# Mutations in a nanobody against an ArnR1-like winged helix-turn-helix protein

The target was an ArnR1-like winged helix-turn-helix domain-containing protein.

Target sequence: MDWDKYGFVSASKYRKKVVLALQKKPKTPKEIEEEVGYHLSHVSNTLGELSDEGIVRCLTEKRSKGRVYGLTKLGEEIAQQLVK

Starting nanobody, numbered sequentially along the chain: QVQLVESGGGSVQAGGSLRLSCAASGKISDDYIYGWFRQAPGKEREGVAALLSWSGSTYYADSVKGRFTVSLDNAKNTVYLQMNSLKPEDTALYYCAADDTRRNGGSGLDDAEYWGQGTQVTVSA

Here is the predicted structure of the unmutated complex.
Amino acid sequence: MDWDKYGFVSASKYRKKVVLALQKKPKTPKEIEEEVGYHLSHVSNTLGELSDEGIVRCLTEKRSKGRVYGLTKLGEEIAQQLVK
Amino acid sequence: QVQLVESGGGSVQAGGSLRLSCAASGKISDDYIYGWFRQAPGKEREGVAALLSWSGSTYYADSVKGRFTVSLDNAKNTVYLQMNSLKPEDTALYYCAADDTRRNGGSGLDDAEYWGQGTQVTVSA
Repeated sequence: MDWDKYGFVSASKYRKKVVLALQKKPKTPKEIEEEVGYHLSHVSNTLGELSDEGIVRCLTEKRSKGRVYGLTKLGEEIAQQLVK
Repeated sequence: QVQLVESGGGSVQAGGSLRLSCAASGKISDDYIYGWFRQAPGKEREGVAALLSWSGSTYYADSVKGRFTVSLDNAKNTVYLQMNSLKPEDTALYYCAADDTRRNGGSGLDDAEYWGQGTQVTVSA
């Protein structure tokens, strides 16, 4: 477990909810917005932060409309720790 | 150090099925994402499906949902793409891709580290 990255996620309500939303399956920013209720620009910005830290990954081409994101293995480990 | 080799392409009539294989050589960690991409003449390469090896989670492009299935045989280090109910618009060169998610999280899977040579799928009306 990378506890520094866990701390990065757990320090933000937005990062926590986005990570947990992706735990069941990969999703677009719009699908995440519909689930967690945050503004789409916040969801997209949060996905960028998580991607930069290796917690999520875009599973489509980077220029695709409706990018789909999933948890990396690190992201899955963090999500599992968050729900304990 | 990883090589990906696709096979199983060919020509079929609309409504037919094909199964593509992507055999991986070398050591692949359980941190890998596998992806299938395709590129039709005159079009940009597009993502078709992905599989996250640690969770078994999958993603499919809307254009192929319900018709294509991606799967992994860990014992053979082989990723499959089962393509059913094929349409002429599925005609493309199909590529397998693999990437270690710990390497770089900032780009889409189209920036994957390893790619196969591609296998042609042609669907006639």

All structures and binding effects here were computed, and no binder was made or tested.

(1) Asp99→Ser + Gly108→Lys, both in CDR3, ranked far worse than the starting design. Asp99 had formed a salt bridge with target Arg57, and Gly108 a backbone hydrogen bond to it; the candidate could not be placed reliably. Removing an acid and adding a base near an arginine may both have been unfavorable.

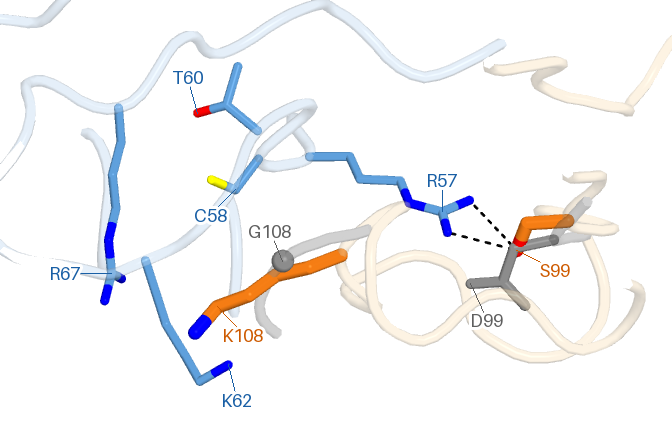
Gly108→Lys and Asp99→Ser near target Arg57 and Lys62, with old side chains gray, new ones orange and target residues blue. These views use one predicted model apiece and draw its polar contacts as dashes; the text counts only contacts that most of the models share.

(2) Asp99→Glu + Ser107→Asp left the ranking about level and was not kept. Glu99 preserved the salt bridge with target Arg57, while CDR3 position 107 traded its backbone hydrogen bond to that arginine for a salt bridge with target Lys62. Lost contacts with target Pro26 and Ser51 may have offset any gain.

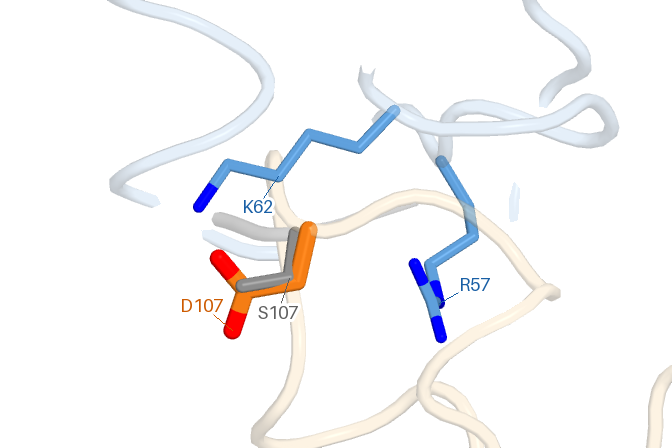
Ser107→Asp with target Arg57 and Lys62.

(3) With Leu52→Val + Gly108→Trp, the candidate ranked far worse. Leu52 in CDR2 had rested against target Leu59, and Gly108 had bonded to target Arg57, but the new binding mode was too uncertain to interpret. This second setback with a large residue at 108 suggested limited room, although neither substitution there was tried alone.

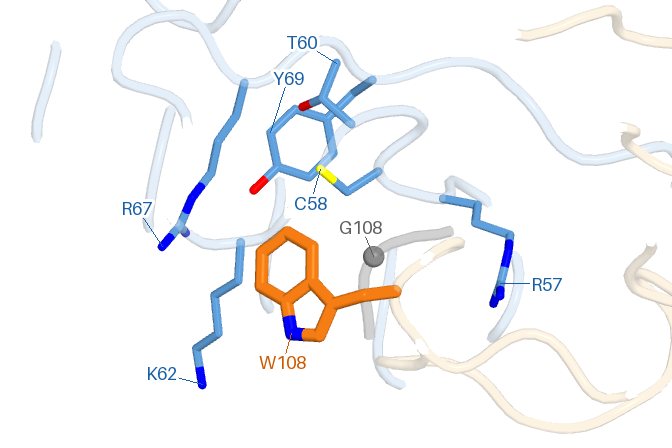
Gly108→Trp near target Arg57, Cys58, Thr60 and Lys62.

(4) Asp30→Ser + Thr101→Leu ranked worse. In CDR1, a salt bridge with target Lys73 became a hydrogen bond. Leu101 touched target Arg57 as well as Thr72, but CDR3 lost backbone bonds to target Ser51, Arg57 and Thr60, perhaps because the larger side chain displaced the loop.

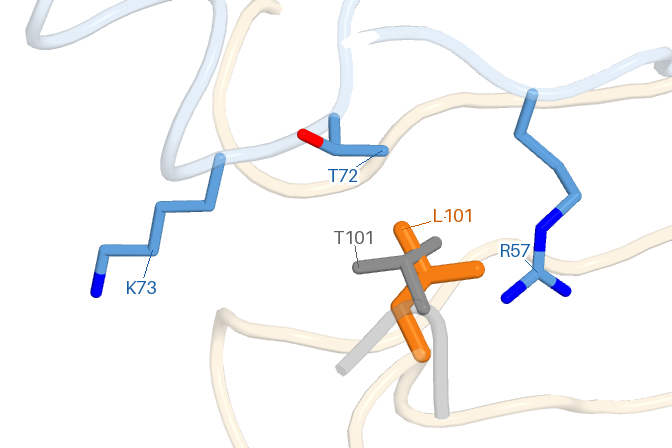
Thr101→Leu with target Arg57, Thr72 and Lys73.

(5) Thr101→Gly + Arg102→Ser made little difference to the ranking, so the starting design remained the current lead. Gly101 only grazed target Thr72, where the threonine had packed, and neither residue at 102 held a steady contact. Binder Tyr59 gained packing against target Pro26.

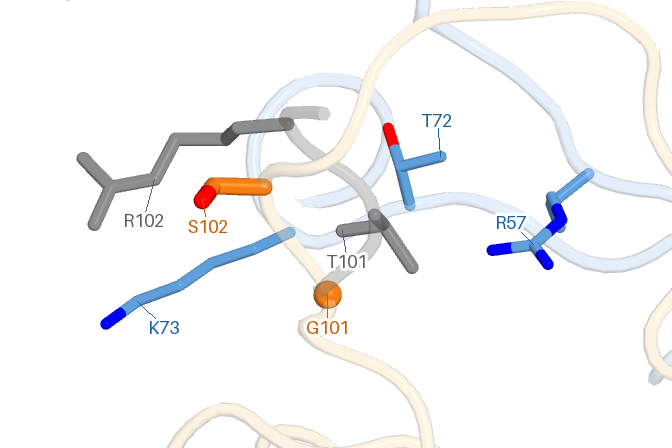
Thr101→Gly and Arg102→Ser near target Arg57, Thr72 and Lys73.

(6) Thr101→Ser + Ser107→Tyr ranked better and became the current lead. Ser101 only brushed target Thr72 and Lys73, Tyr107 kept the backbone bond to target Arg57, and binder Gly105 lost its bond to target Ser51. These contacts did not explain the gain.

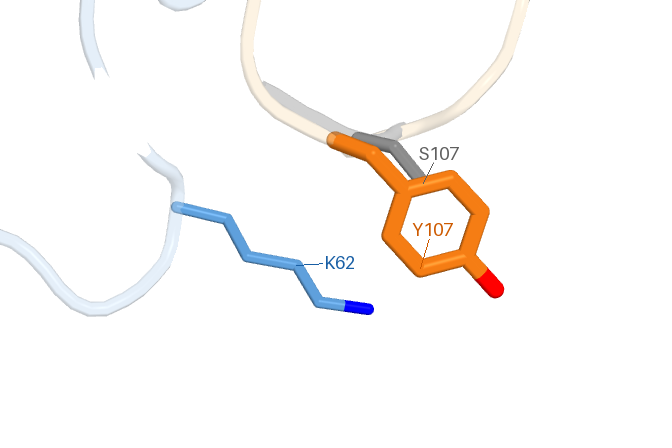
Ser107→Tyr near target Lys62.

(7) The CDR2 pair Trp54→Tyr + Ser57→Leu ranked far better and was carried forward. Tyr54 retained the tryptophan's packing on target Thr72 and Lys73, and added packing and a hydrogen bond to the backbone at target Leu71. Leu57 spread the serine's contact with target Pro26 across Lys24 and Lys25, whose aliphatic stems can suit a nonpolar partner. Binder Ala50 also met target Leu59, while Ser101 packed on target Thr72 and bonded to the Lys73 backbone. Either mutation, or both, could have supplied the gain.

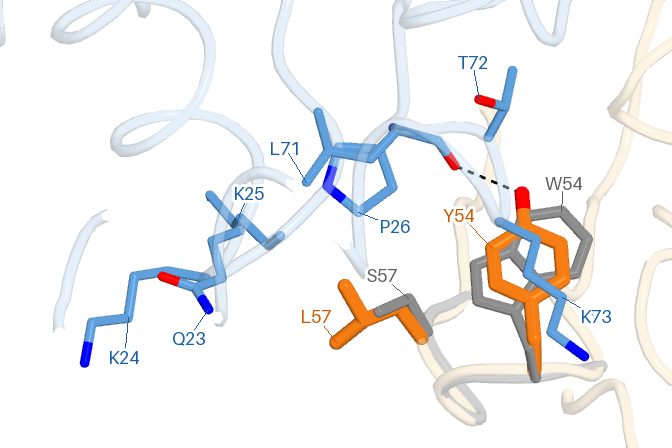
Trp54→Tyr and Ser57→Leu with target Lys24, Lys25, Pro26, Leu71, Thr72 and Lys73.

(8) Gly106→Asn ranked about the same as the current lead and was set aside. The glycine had only skimmed target Ser51, and the asparagine was just as loosely associated with Ser51 and Asp52, suggesting a peripheral CDR3 position. Binder Ala50 lost contact with target Leu59.

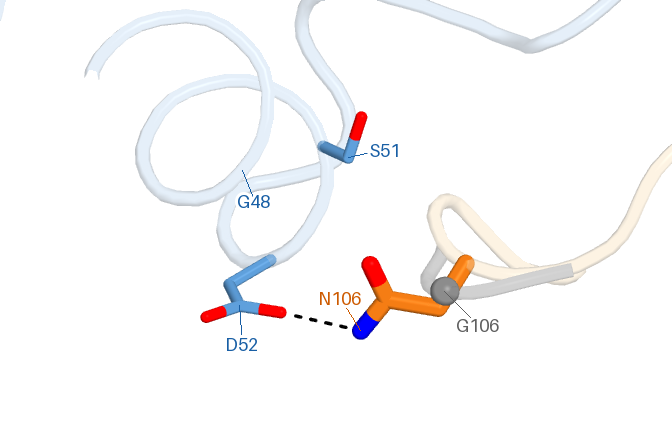
Gly106→Asn near target Ser51 and Asp52.

(9) Asp30→Arg produced no clear change in rank and was not adopted. The salt bridge with target Lys73 disappeared, as did the Ala50 contact, and the arginine found no steady partner. That bridge therefore seemed dispensable, possibly because binder Asp31 paired with the same lysine.

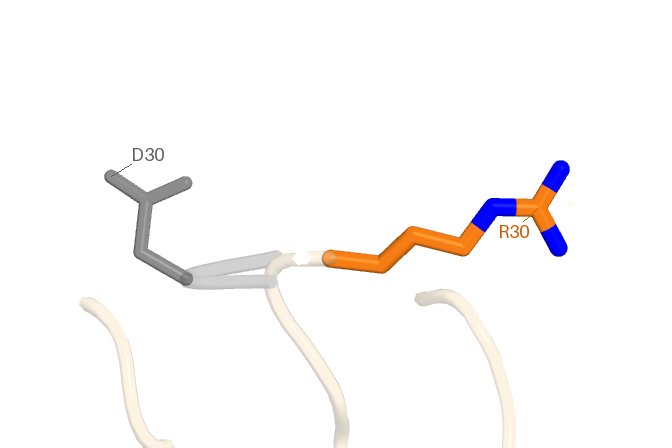
Asp30→Arg, with the old binder overlaid on the new pose and no target residue near enough to draw.

(10) Tyr54→Leu + Gly106→Asn ranked worse. Leu54 touched only target Lys73, giving up the tyrosine's hold on Leu71 and Thr72. The pose shifted: Asn106 gained a backbone bond to target Arg67, while CDR1 lost contacts with target Lys73. Since Asn106 alone had been neutral, the leucine was the likelier cause.

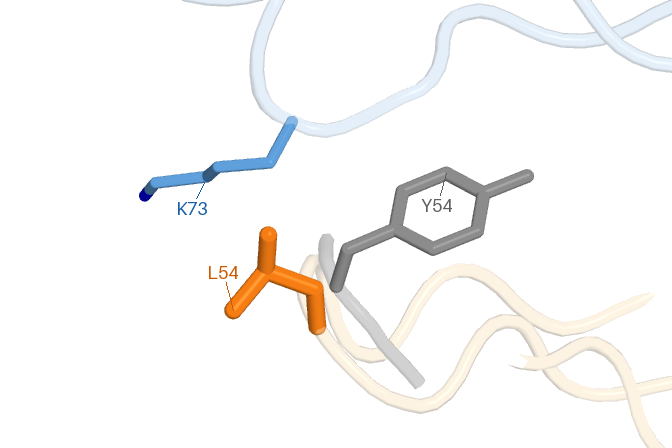
Tyr54→Leu near target Lys73, with the old binder overlaid on the new pose.

(11) After Ser101→Thr + Asp110→Asn, the candidate ranked worse. The new CDR3 residues still lay against target Thr72 and Glu61, respectively, but lost hydrogen bonds to the backbones of target Lys73 and Lys62. Binder Tyr107 and Leu109 also lost backbone bonds, although Arg103 gained one to target Arg57. Both mutations were conservative, so the loop's hydrogen bonding may have depended on fine geometry.

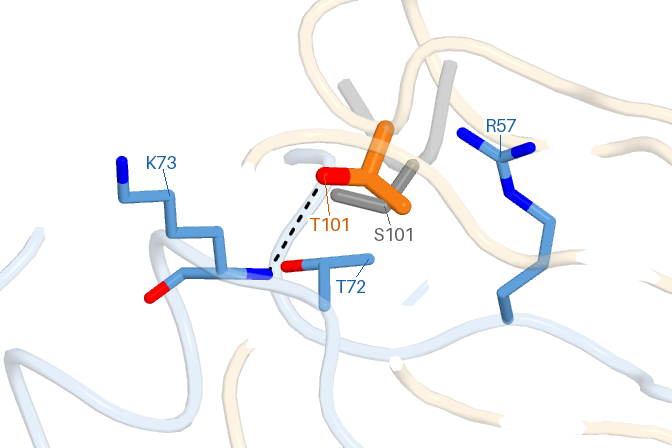
Ser101→Thr with target Arg57, Thr72 and Lys73.

(12) Gly108→Ser ranked better and gave a new current lead. The glycine by then made only glancing contacts, whereas the serine packed against target Cys58. Binder Ser101 gained a backbone bond to target Arg57, and Leu109 lost its bond to target Thr60. A small side chain apparently filled a space that lysine and tryptophan may have overfilled.

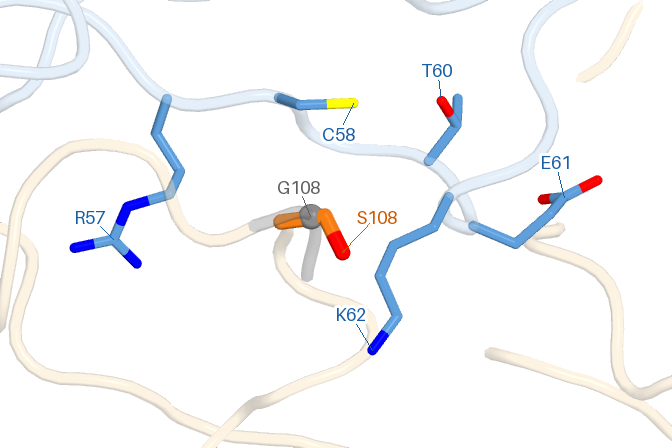
Gly108→Ser with target Arg57, Cys58, Thr60 and Lys62.

(13) Leu109→Thr, in CDR3, ranked worse. The leucine had packed on target Leu59 and paired backbones with Cys58. The threonine still touched target Leu59 but bonded to the backbones of Thr60 and Glu61 instead. Binder Tyr54 lost its hold on target Leu71, and Ala50 its contact with target Leu59, suggesting that the larger nonpolar residue helped seat CDR2 as well.

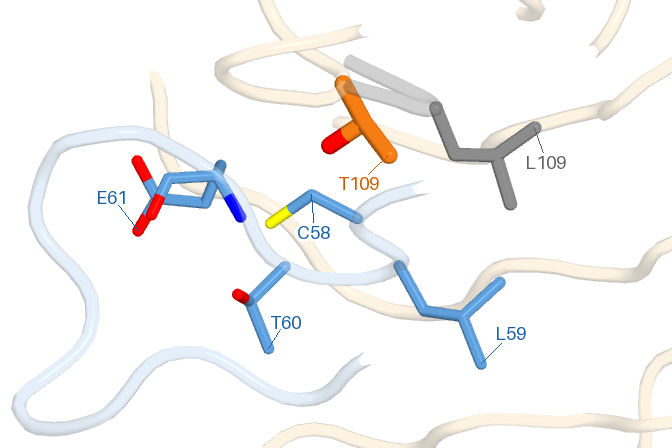
Leu109→Thr with target Cys58, Leu59, Thr60 and Glu61.

(14) Asp30→Asn + Thr58→Ile ranked on a par with the current lead, which was retained. Losing the salt bridge from position 30 to target Lys73 was again tolerated, as was losing the contact between binder Tyr54 and target Glu76. In CDR2, Ile58 remained at the fringe of target Pro26, like the threonine.

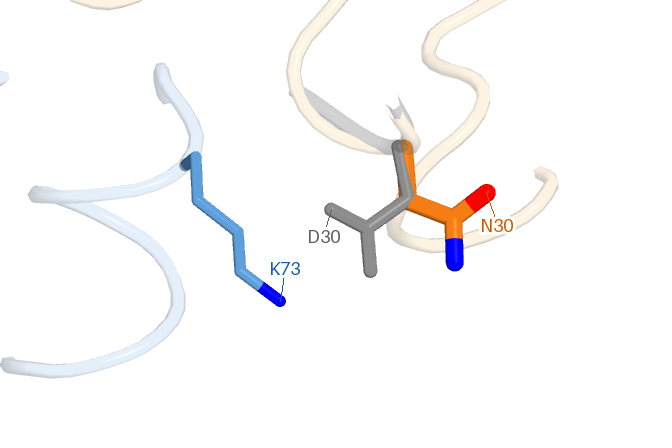
Asp30→Asn near target Lys73.

(15) Ala50→Leu + Gly106→Ala ranked far worse. Leu50 lay against target Leu59 as the alanine had, and Ala106 only grazed the target. However, binder Ile33, Gly47 and Leu52 lost contacts with target Arg57, Glu61 and Leu59, respectively, and binder Arg103 approached the like-charged Arg57. The added bulk at 50 may have pushed neighboring residues out of place.

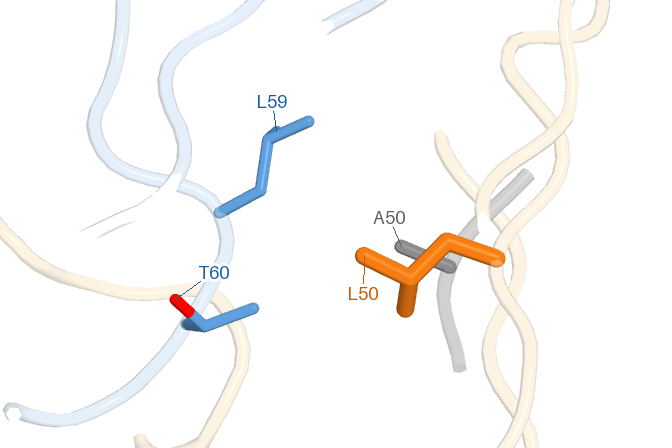
Ala50→Leu with target Leu59 and Thr60.

(16) Ala50→Asp + Gly106→Gln also ranked worse. Asp50 kept the target Leu59 contact and added a hydrogen bond to Thr60 and a salt bridge with Lys62. Gln106, unlike the glycine, bonded to target Asp52, and a backbone bond to target Arg57 passed from binder Ser101 to Asp100. The new bonds may not have repaid the cost of burying a charge beside a leucine.

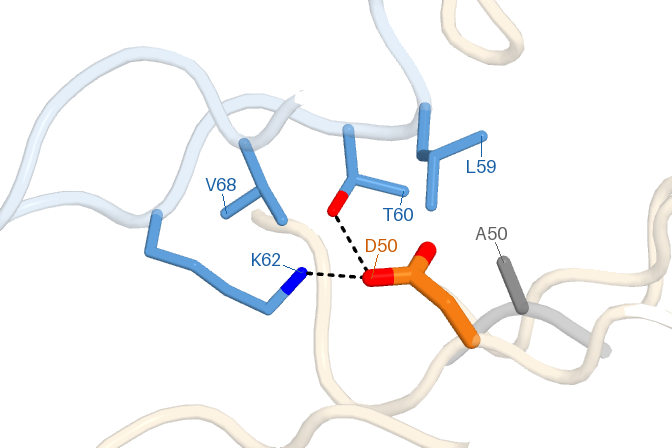
Ala50→Asp with target Leu59, Thr60 and Lys62.

(17) Tyr54→Leu on its own ranked far worse. Of the tyrosine's contacts with target Leu71, Thr72, Lys73 and Glu76, only Lys73 remained, and binder Asp30 lost its salt bridge. Leucine apparently could replace neither the broad ring nor the hydroxyl suited to bonding with the target Leu71 backbone.

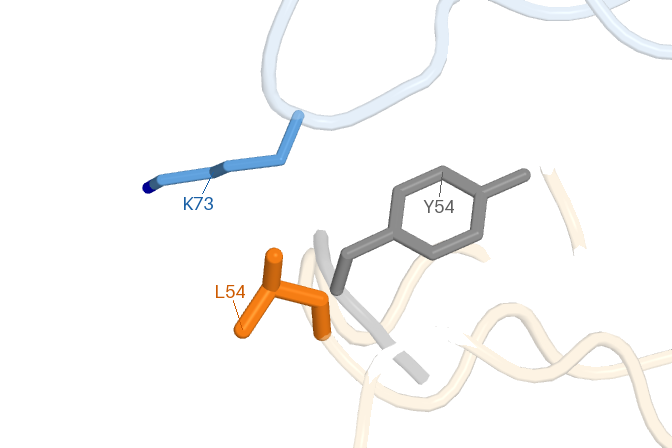
Tyr54→Leu beside target Lys73, with the old binder overlaid on the new pose.

The best design was candidate 12, which carried Trp54→Tyr + Ser57→Leu + Thr101→Ser + Ser107→Tyr + Gly108→Ser. It ranked far better than the start, and its interface was predicted with confidence.

Final sequence: QVQLVESGGGSVQAGGSLRLSCAASGKISDDYIYGWFRQAPGKEREGVAALLSYSGLTYYADSVKGRFTVSLDNAKNTVYLQMNSLKPEDTALYYCAADDSRRNGGYSLDDAEYWGQGTQVTVSA

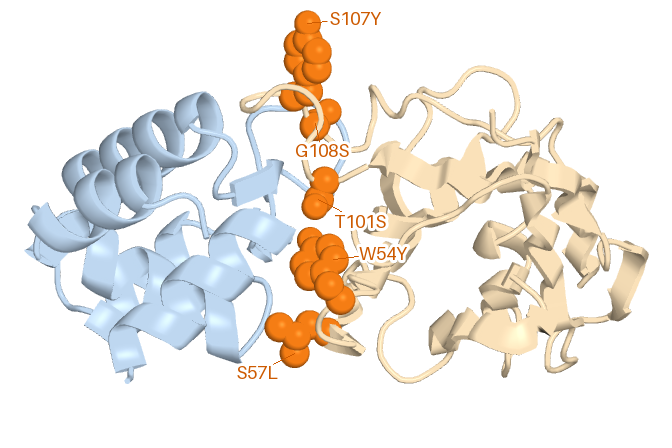
The final complex, with the target pale blue, the binder pale orange and side chains that differ from the start as orange spheres.

The predictions favored nonpolar cover for target Leu59, supplied by binder Ile33, Ala50, Leu52, Tyr59 and Leu109, with Leu109 also pairing backbones with target Cys58. They favored tyrosine at binder position 54, against target Leu71 to Glu76, and serine at 108, against target Cys58; single mutations supported these choices and Leu109. Leucine at binder position 57, over target Lys24 to Pro26, and Ser101 with Tyr107 were favored only as parts of paired changes.

In the final model, binder acids met the target's basic residues: Asp99 with Arg57, Asp30 and Asp31 with Lys73, Asp111 with Lys62, and framework Glu44 with Arg63. Of these, Asp30 appeared expendable. The predictions argued against leucine at binder position 54 and threonine at 109 and, from paired mutations only, against large residues at 101 or 108, bulk or charge at 50, and removing the acid at 99.